Mutating a minibinder against a bacterial RiboL-PSP-HEPN domain-containing protein

The binder covers a mostly helical surface of its target, a bacterial RiboL-PSP-HEPN domain-containing protein. Aromatic and aliphatic side chains form a hydrophobic patch there, accompanied by charged residues and by loops that offer hydrogen-bonding partners. The binder has 64 residues, arranged as two helices and a trailing loop.

Target sequence: MNNQDLIDEIDKWNAVFSSALTIDSSLYELAFFKIFIKFEKFLSDSFENYAIGNSSIHGYCPPRRLTFDDLEHLNKVIKKENRSFVNHFEVIKNISDCFFTNNPFDIIKTDPNYSNIINQMKVIRDYIAHESTAAKQKYIVNILNNRLFIEPHQHLLSIKRGTSLSYYTYYINSIKDISNFIINTPVSA

Starting binder: MSKEDEKKLKKLYKKMYRLTDLAEEEAKKGTEESKKTVKKYLREIQEVRDEIRKLGYEDYDFGF

Computed backbone of the complex, before any changes:
Amino acid sequence: MNNQDLIDEIDKWNAVFSSALTIDSSLYELAFFKIFIKFEKFLSDSFENYAIGNSSIHGYCPPRRLTFDDLEHLNKVIKKENRSFVNHFEVIKNISDCFFTNNPFDIIKTDPNYSNIINQMKVIRDYIAHESTAAKQKYIVNILNNRLFIEPHQHLLSIKRGTSLSYYTYYINSIKDISNFIINTPVSA
Amino acid sequence: MSKEDEKKLKKLYKKMYRLTDLAEEEAKKGTEESKKTVKKYLREIQEVRDEIRKLGYEDYDFGF
């Protein structure tokens, strides 16, 4: 289990944006959307692999409180009764502590910086995906702080106050950092 | 959400993903013709987003 598919997607988009030709800035919304989906897939895969006793590519295998032989048995425990799918993001947030004695997902649960960044990214991704009135209102409140409306691609290109980074770069760096922590943490524990 | 709506959402998000792949590949070409093709894919993506919005579901894990 590794994060290479996620890193490869980020690198592909970096190549697109480093082109000398003028490109439609709406492409930043597509890049963010696709990268965030691959990040969600990475979280799902890492949770499932660790829960059934598999290791990361770096040999990390988190100690388990609960043991499962395979994905079928795991999914019987974590699948909500009225759904045909598992919401791994919800499982990680609400119950992952029940699965591991030293939870590799604490970085997205209890770290106030990364927890807030993930919430921001989800709000942006939801608005990009379907543009509902509710999603727009959450975006205006949580991302724009009720300031003058700008489109998500404009927000992503904006420089984060107190840094030299665009919000796009800030979010993408956070995704990389989180994914690297999950496949490597903890080394000394 | 109904199982039929779940299947429809899954298909719509897969289509959006495929269109995003096409736009990515085309944008790397960097020609004036490829810019027009990228804009075509962006319009198609917007149509898919509109269909997703009509279904009214905001919190769905794709599990790729």
């Amino acid at each position: 289990m590794n994060n290479q598919d996620l890193i490869d997607e980020i690198d592909k988009w970096n190549a697109v944006f480093s082109s000398a030709l003028t490109i439609d800035s709406s492409l930043y919304e597509l890049a963010f959307f696709k990268i965030f989906i691959k990040f969600e897939k990475f979280l799902s895969d890492s949770f499932e692999n660790y829960a059934i006793g598999n290791s990361s590519i770096h040999g990390y295998c988190p100690p388990r409180r609960l043991t499962f032989d395979d994905l079928e048995h795991l999914n019987k425990v974590i699948k909500k009764e009225n759904r045909s799918f598992v919401n791994h993001f919800e499982v990680i947030k609400n119950i992952s502590d029940c699965f591991f004695t030293n939870n590799p997902f604490d970085i997205i649960k209890t770290d106030p910086n990364y927890s807030n960044i993930i919430n921001q990214m989800k709000v942006i991704r939801d608005y990009i995906a379907h543009e509902s009135t509710a999603a727009k209102q959450k975006y205006i409140v949580n991302i724009l702080n009720n300031r003058l409306f700008i489109e998500p691609h404009q927000h992503l290109l904006s420089i984060k106050r107190g840094t030299s980074l665009s919000y796009y770069t800030y979010y993408i760096n956070s995704i990389k950092d989180i994914s690297n922590f999950i496949i490597n943490t903890p080394v000394s524990a | 959400m109904s199982k039929e709506d779940e299947k429809k959402l899954k298909k719509l998000y897969k289509k959006m993903y495929r269109l995003t792949d096409l736009a990515e590949e085309e944008a790397k070409k960097g020609t004036e013709e490829s810019k027009k093709t990228v804009k075509k894919y962006l319009r198609e993506i917007q149509e898919v987003r509109d269909e997703i919005r009509k279904l009214g579901y905001e919190d769905y894990d794709f599990g790729f």

The binder's first helix lies against target Trp13, Val16, Leu30, Phe33 and Lys34. Its second helix also touches Leu30 and reaches the target segment from Ile128 to Ser132, while its loop extends to target Phe85. All structures and outcomes here come from computation, and none is a measurement. Each mutant is made from, and compared with, the best design so far, called the working design.

1. The interaction between the target and the E58D mutant is predicted to benefit. In the binder's loop, Glu58 hydrogen-bonds to target Ser132 and rests against Ala134. The shorter Asp58 retains the charge and the Ala134 contact but loses the hydrogen bond, and binder Tyr60 leaves target Phe85. These losses do not explain the gain. E58D enters the working design.

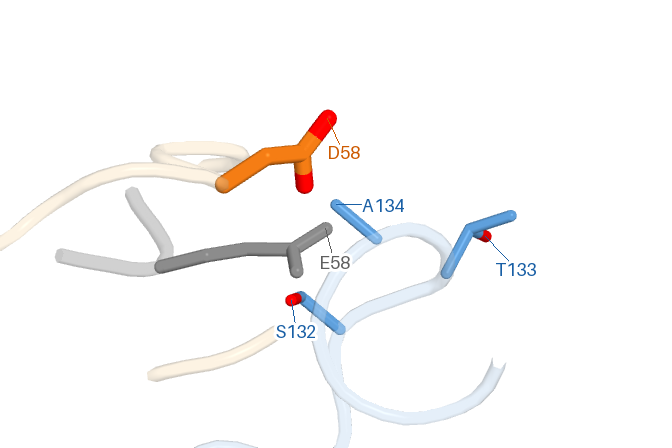
E58D near target Ser132, Thr133 and Ala134, with the old binder laid onto the new pose, the old side chain gray, the new one orange and target residues blue. In every panel, a dashed line is a polar contact in that particular model; the description keeps to bonds found in a majority of the models.

2. A27L with R53N likely makes a far poorer binder than the working design. Ala27, in the first helix, sits against target Val16, and Arg53, in the second, forms a salt bridge with target Glu131. The mutant cannot be placed reliably on the target. Crowding by leucine and loss of the positive charge are both plausible causes, but this pair cannot separate them. Neither mutation is kept.

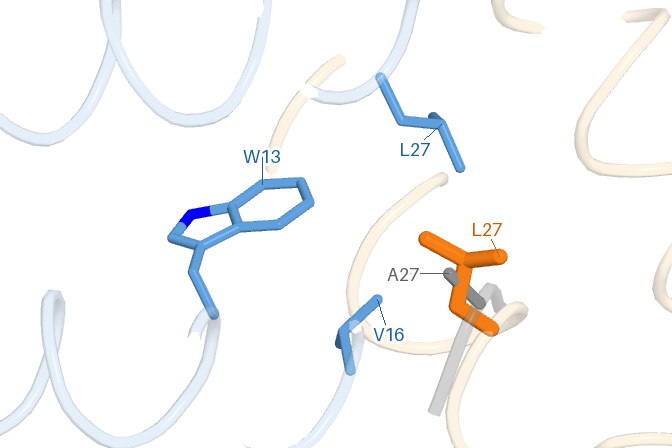
A27L with target Trp13, Val16 and Leu27.

3. In silico, D21Q should sharply lower affinity for the target. Asp21, in the first helix, makes a salt bridge with target Lys34, and with glutamine there no dependable binding arrangement emerges. A neutral amide cannot supply the opposite charge, which suggests that this ion pair helps position the helix. Asp21 stays.

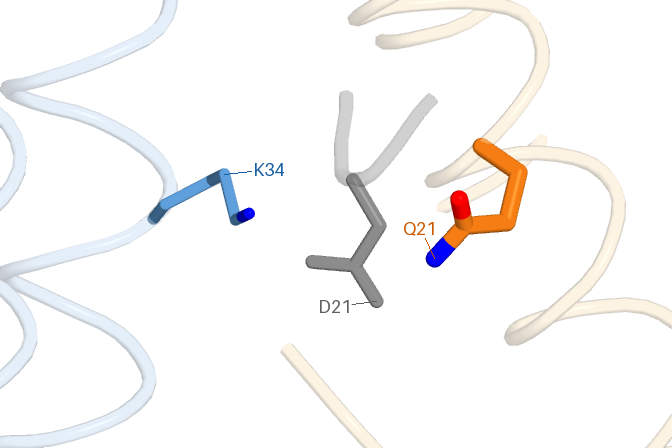
D21Q with target Lys34.

4. The modelled interaction suffers with R53N alone. Arg53 lies against target Glu131 and pairs with its charge, whereas the short, neutral Asn53 finds no lasting partner. The binder shifts, and its Lys28 loses target Val16. The mutation is rejected. The setback is smaller than in mutant 2, implying that A27L adds harm of its own there.

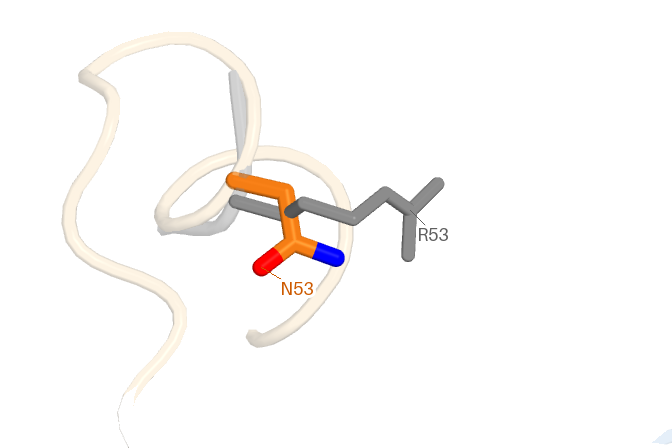
R53N, with the old binder laid onto the new pose and no target residue close enough to draw.

5. T20I likely gives a better binder than the working design. Thr20, in the first helix, touches target Leu30 and Lys34, while Ile20 nestles among target Trp13, Leu30 and Phe33. Replacing a hydroxyl with more hydrocarbon probably suits these nonpolar neighbors. Among the surrounding changes, binder Tyr17 gains target Phe33, binder Met16 leaves target Ala129, and binder Glu24 gives up its salt bridge to Lys34. T20I is carried forward with E58D.

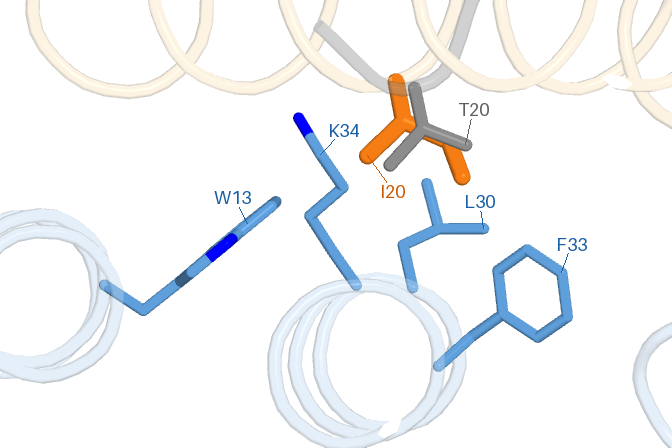
T20I with target Trp13, Leu30, Phe33 and Lys34.

6. In silico, E6A with E24N should greatly reduce affinity. Both positions are in the first helix, where Glu6 touches target Ser84 and Phe85, and Glu24 lies along target Lys12 and Trp13. The mutant has no trustworthy placement, even though it removes a negative charge near target Glu9. The shorter side chains may sacrifice useful packing, but neither can be blamed individually. Both mutations are discarded.

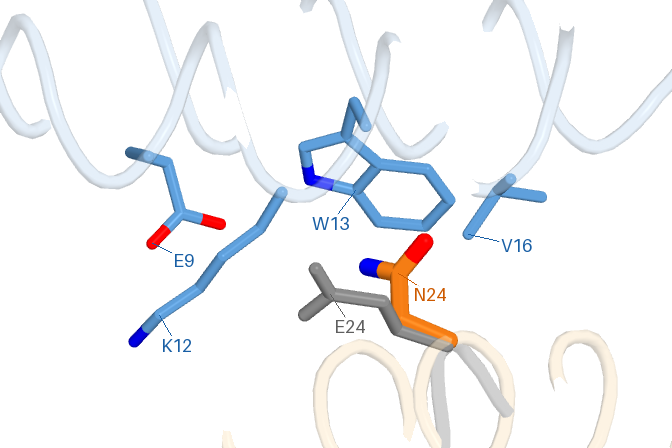
E24N with target Glu9, Lys12, Trp13 and Val16, the mutant laid onto the earlier design's pose.

7. The predicted interaction suffers badly when R49N is combined with D61N. Arg49, in the second helix, hydrogen-bonds to the backbone of target Ile128 and pairs with Glu131. Asp61, in the binder's loop, forms salt bridges with target Lys122 and Arg125. With both charges removed, the prediction settles on no reliable complex. Lost ion pairing is a reasonable explanation, though each position's share is unknown. The working design stands.

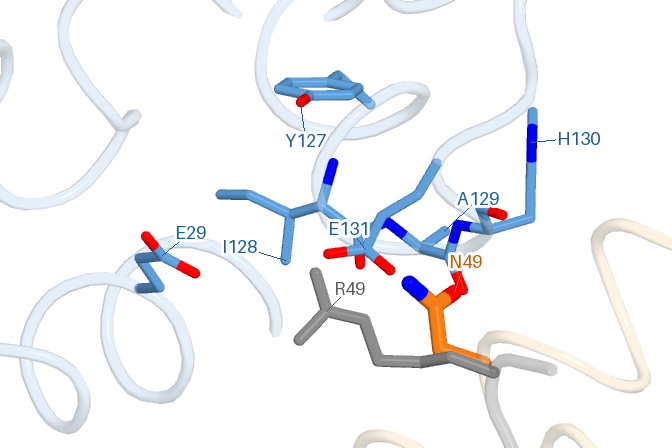
R49N with target Glu29 and Tyr127 through Glu131, the mutant laid onto the earlier design's pose.

8. A27W with R53N likely yields a much poorer binder than the working design. Binder Ala27 only grazes target Val16 and Leu27, and tryptophan makes fuller contact with that leucine. However, Asn53 loses the arginine's links to target His130, Glu131 and Ser132, and binder Leu42 leaves target Ser26. R53N is already unfavorable alone in an earlier background, and the bulky ring may add to the cost. Neither is adopted.

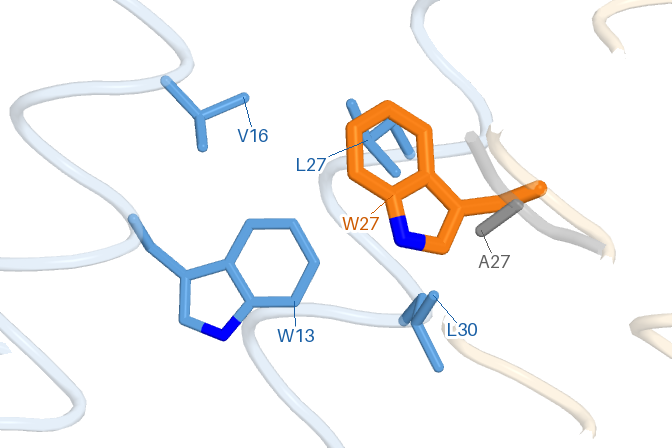
A27W with target Trp13, Val16, Leu27 and Leu30, the old binder laid onto the new pose.

9. In silico, K3N with V38W should lower affinity. Binder position 3, early in the first helix, has no persistent target contact as either residue. In the second helix, Val38 brushes target Leu27, while Trp38 lies against both Asp24 and Leu27. Binder Lys10 gains a hydrogen bond to target Ser84, but binder Leu42 and Phe62 lose target Ser26 and Ile37, respectively. The ring may disturb the fit, although its effect is not isolated. Both mutations are dropped.

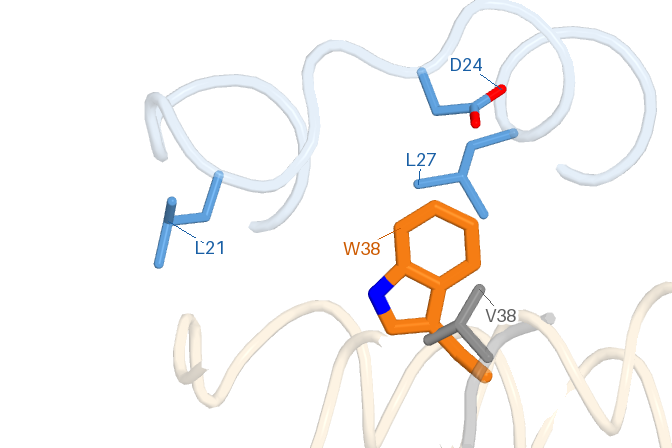
V38W with target Leu21, Asp24 and Leu27.

10. The computed interaction is essentially unaffected by Y13F. Tyr13, in the first helix, rests on target Phe33, and Phe13 keeps that contact while adding Ala129. Elsewhere, binder Arg53 loses its hydrogen bond to target His130, and binder Phe62 leaves target Ile37. The hydroxyl appears dispensable, but removing it offers no clear gain, so Tyr13 remains.

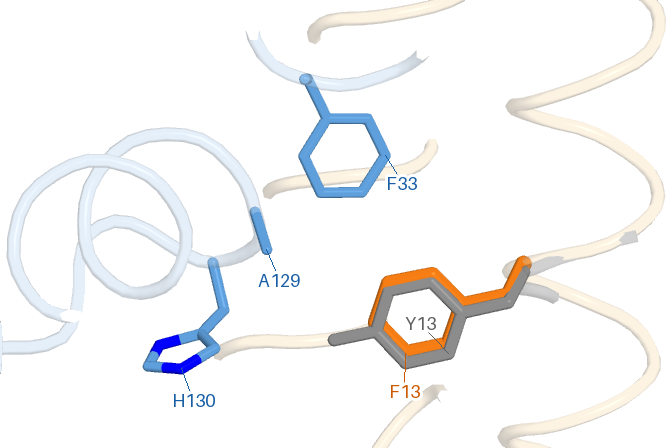
Y13F with target Phe33, Ala129 and His130.

11. With K28V, the binder is likely poorer than the working design. Lys28, late in the first helix, lies against target Val16, which valine scarcely reaches. Lysine's long hydrocarbon stem probably supplies packing that the shorter side chain cannot. Binder Glu24 regains its salt bridge to target Lys34, but binder Arg53 loses its hydrogen bond to target His130. Lys28 is retained.

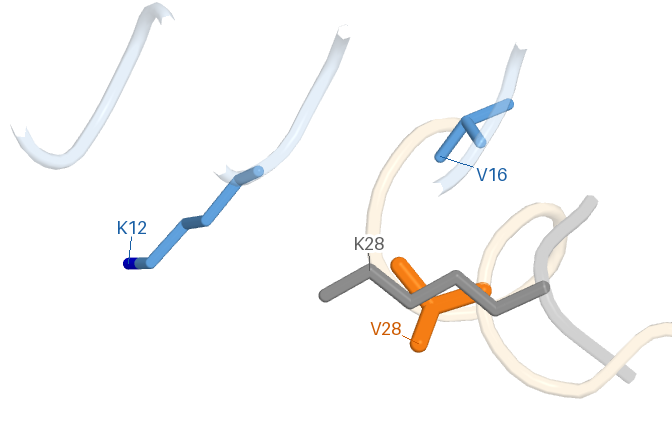
K28V with target Lys12 and Val16.

12. In silico, R49K with D58Q should raise affinity for the target. Lys49 preserves the arginine's hydrogen bond to the target Ile128 backbone and its salt bridge with Glu131, though it no longer packs against Ile128. In the binder's loop, Asp58 hydrogen-bonds to target Ser132 in the current model, whereas Gln58 makes a backbone hydrogen bond with target His130 and lies against His130 and Ser132. A closer-fitting loop could explain the gain, but the credit belongs to the pair. Both join the working design.

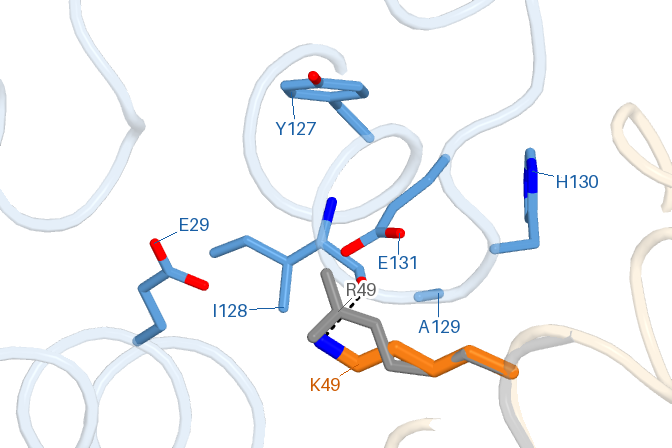
R49K with target Glu29 and Tyr127 through Glu131.

13. The interaction between the target and the E24D mutant is expected to suffer. Binder Glu24 touches target Lys12 and Trp13. Aspartate, one methylene shorter, keeps Trp13 but loses Lys12, and it remains near the like charge of target Glu9. It seems to give up packing without escaping repulsion, even though binder Ile20 gains contact with target Lys34. Glu24 stays.

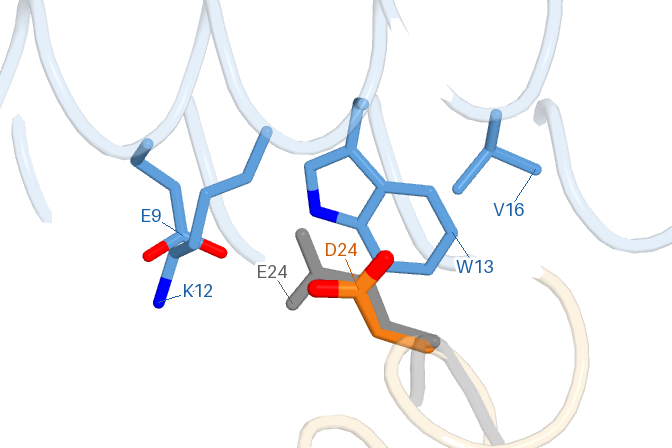
E24D with target Glu9, Lys12, Trp13 and Val16.

14. K54A likely leaves the binder on par with the working design. Neither lysine nor alanine at this second-helix position holds a contact with the target, which fits the neutral result despite small packing changes elsewhere. The mutation is not carried forward.

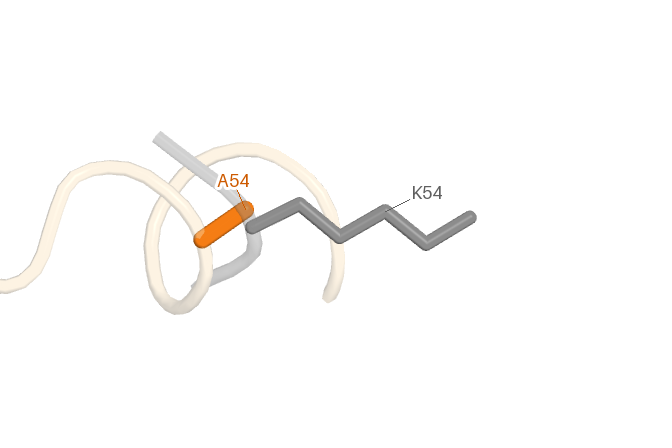
K54A, with no target residue close enough to draw.

15. In silico, Y60F should not appreciably alter affinity. Tyr60, in the binder's loop, leans on target Phe85, whereas Phe60 only skims it. Binder Asp61 picks up contact with Phe85, and binder Ile20 with target Lys34, perhaps compensating. The working design keeps Tyr60.

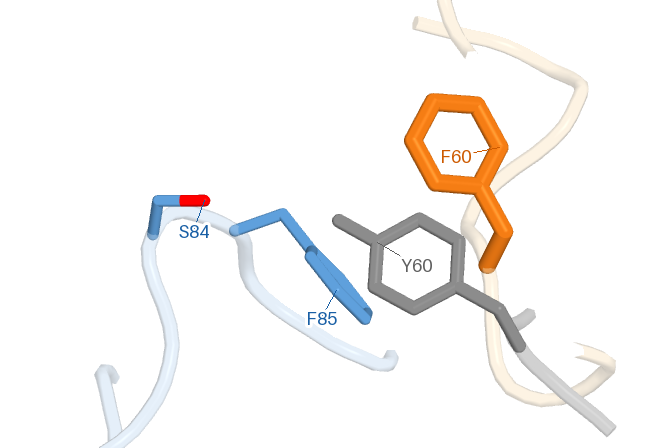
Y60F with target Ser84 and Phe85.

16. The predicted interaction is largely unaffected by Q58N. Binder Asn58 retains the backbone hydrogen bond with target His130 and trades glutamine's packing against His130 and Ser132 for a hydrogen bond to Ser132. Either amide appears to suit this site, so the packing seen in mutant 12 does not seem essential. Gln58 remains.

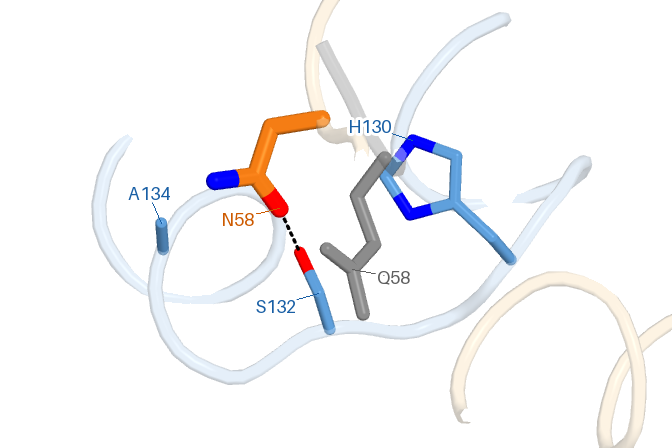
Q58N with target His130, Ser132 and Ala134.

The best design overall is mutant 12, which differs from the start by T20I, R49K and E58Q. Its interface is modelled with confidence, and it is predicted to be a far better binder than the starting design.

Final binder: MSKEDEKKLKKLYKKMYRLIDLAEEEAKKGTEESKKTVKKYLREIQEVKDEIRKLGYQDYDFGF

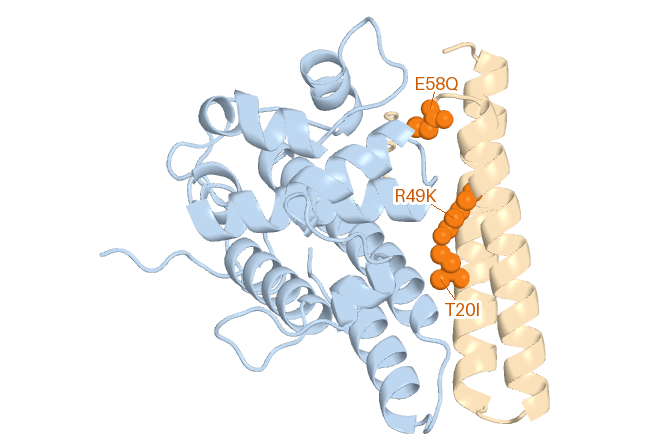
The whole final complex, with the target pale blue, the binder pale orange and the side chains that differ from the start as orange spheres.

Against this target, the predictions favor a first helix that combines hydrophobic packing with a well-placed charge. Binder position 20 does better with isoleucine than threonine against target Trp13, Leu30 and Phe33, and either tyrosine or phenylalanine serves at position 13. Binder Asp21 supplies the acid for target Lys34, while the long side chains of binder Glu24 and Lys28 reach target Lys12, Trp13 and Val16.

Along the second helix, the predictions favor long, positive side chains facing target Ile128 through Ser132, with the clearest evidence for binder Arg53. Lysine or arginine makes the polar contacts at position 49, and with lysine there, either glutamine or asparagine suits loop position 58. They argue against neutralizing binder Asp21, shortening positions 24, 28 or 53, or removing the charges at 49 and 61 together. Bulky residues at binder positions 27 and 38 also look unpromising, although they appear only alongside other mutations.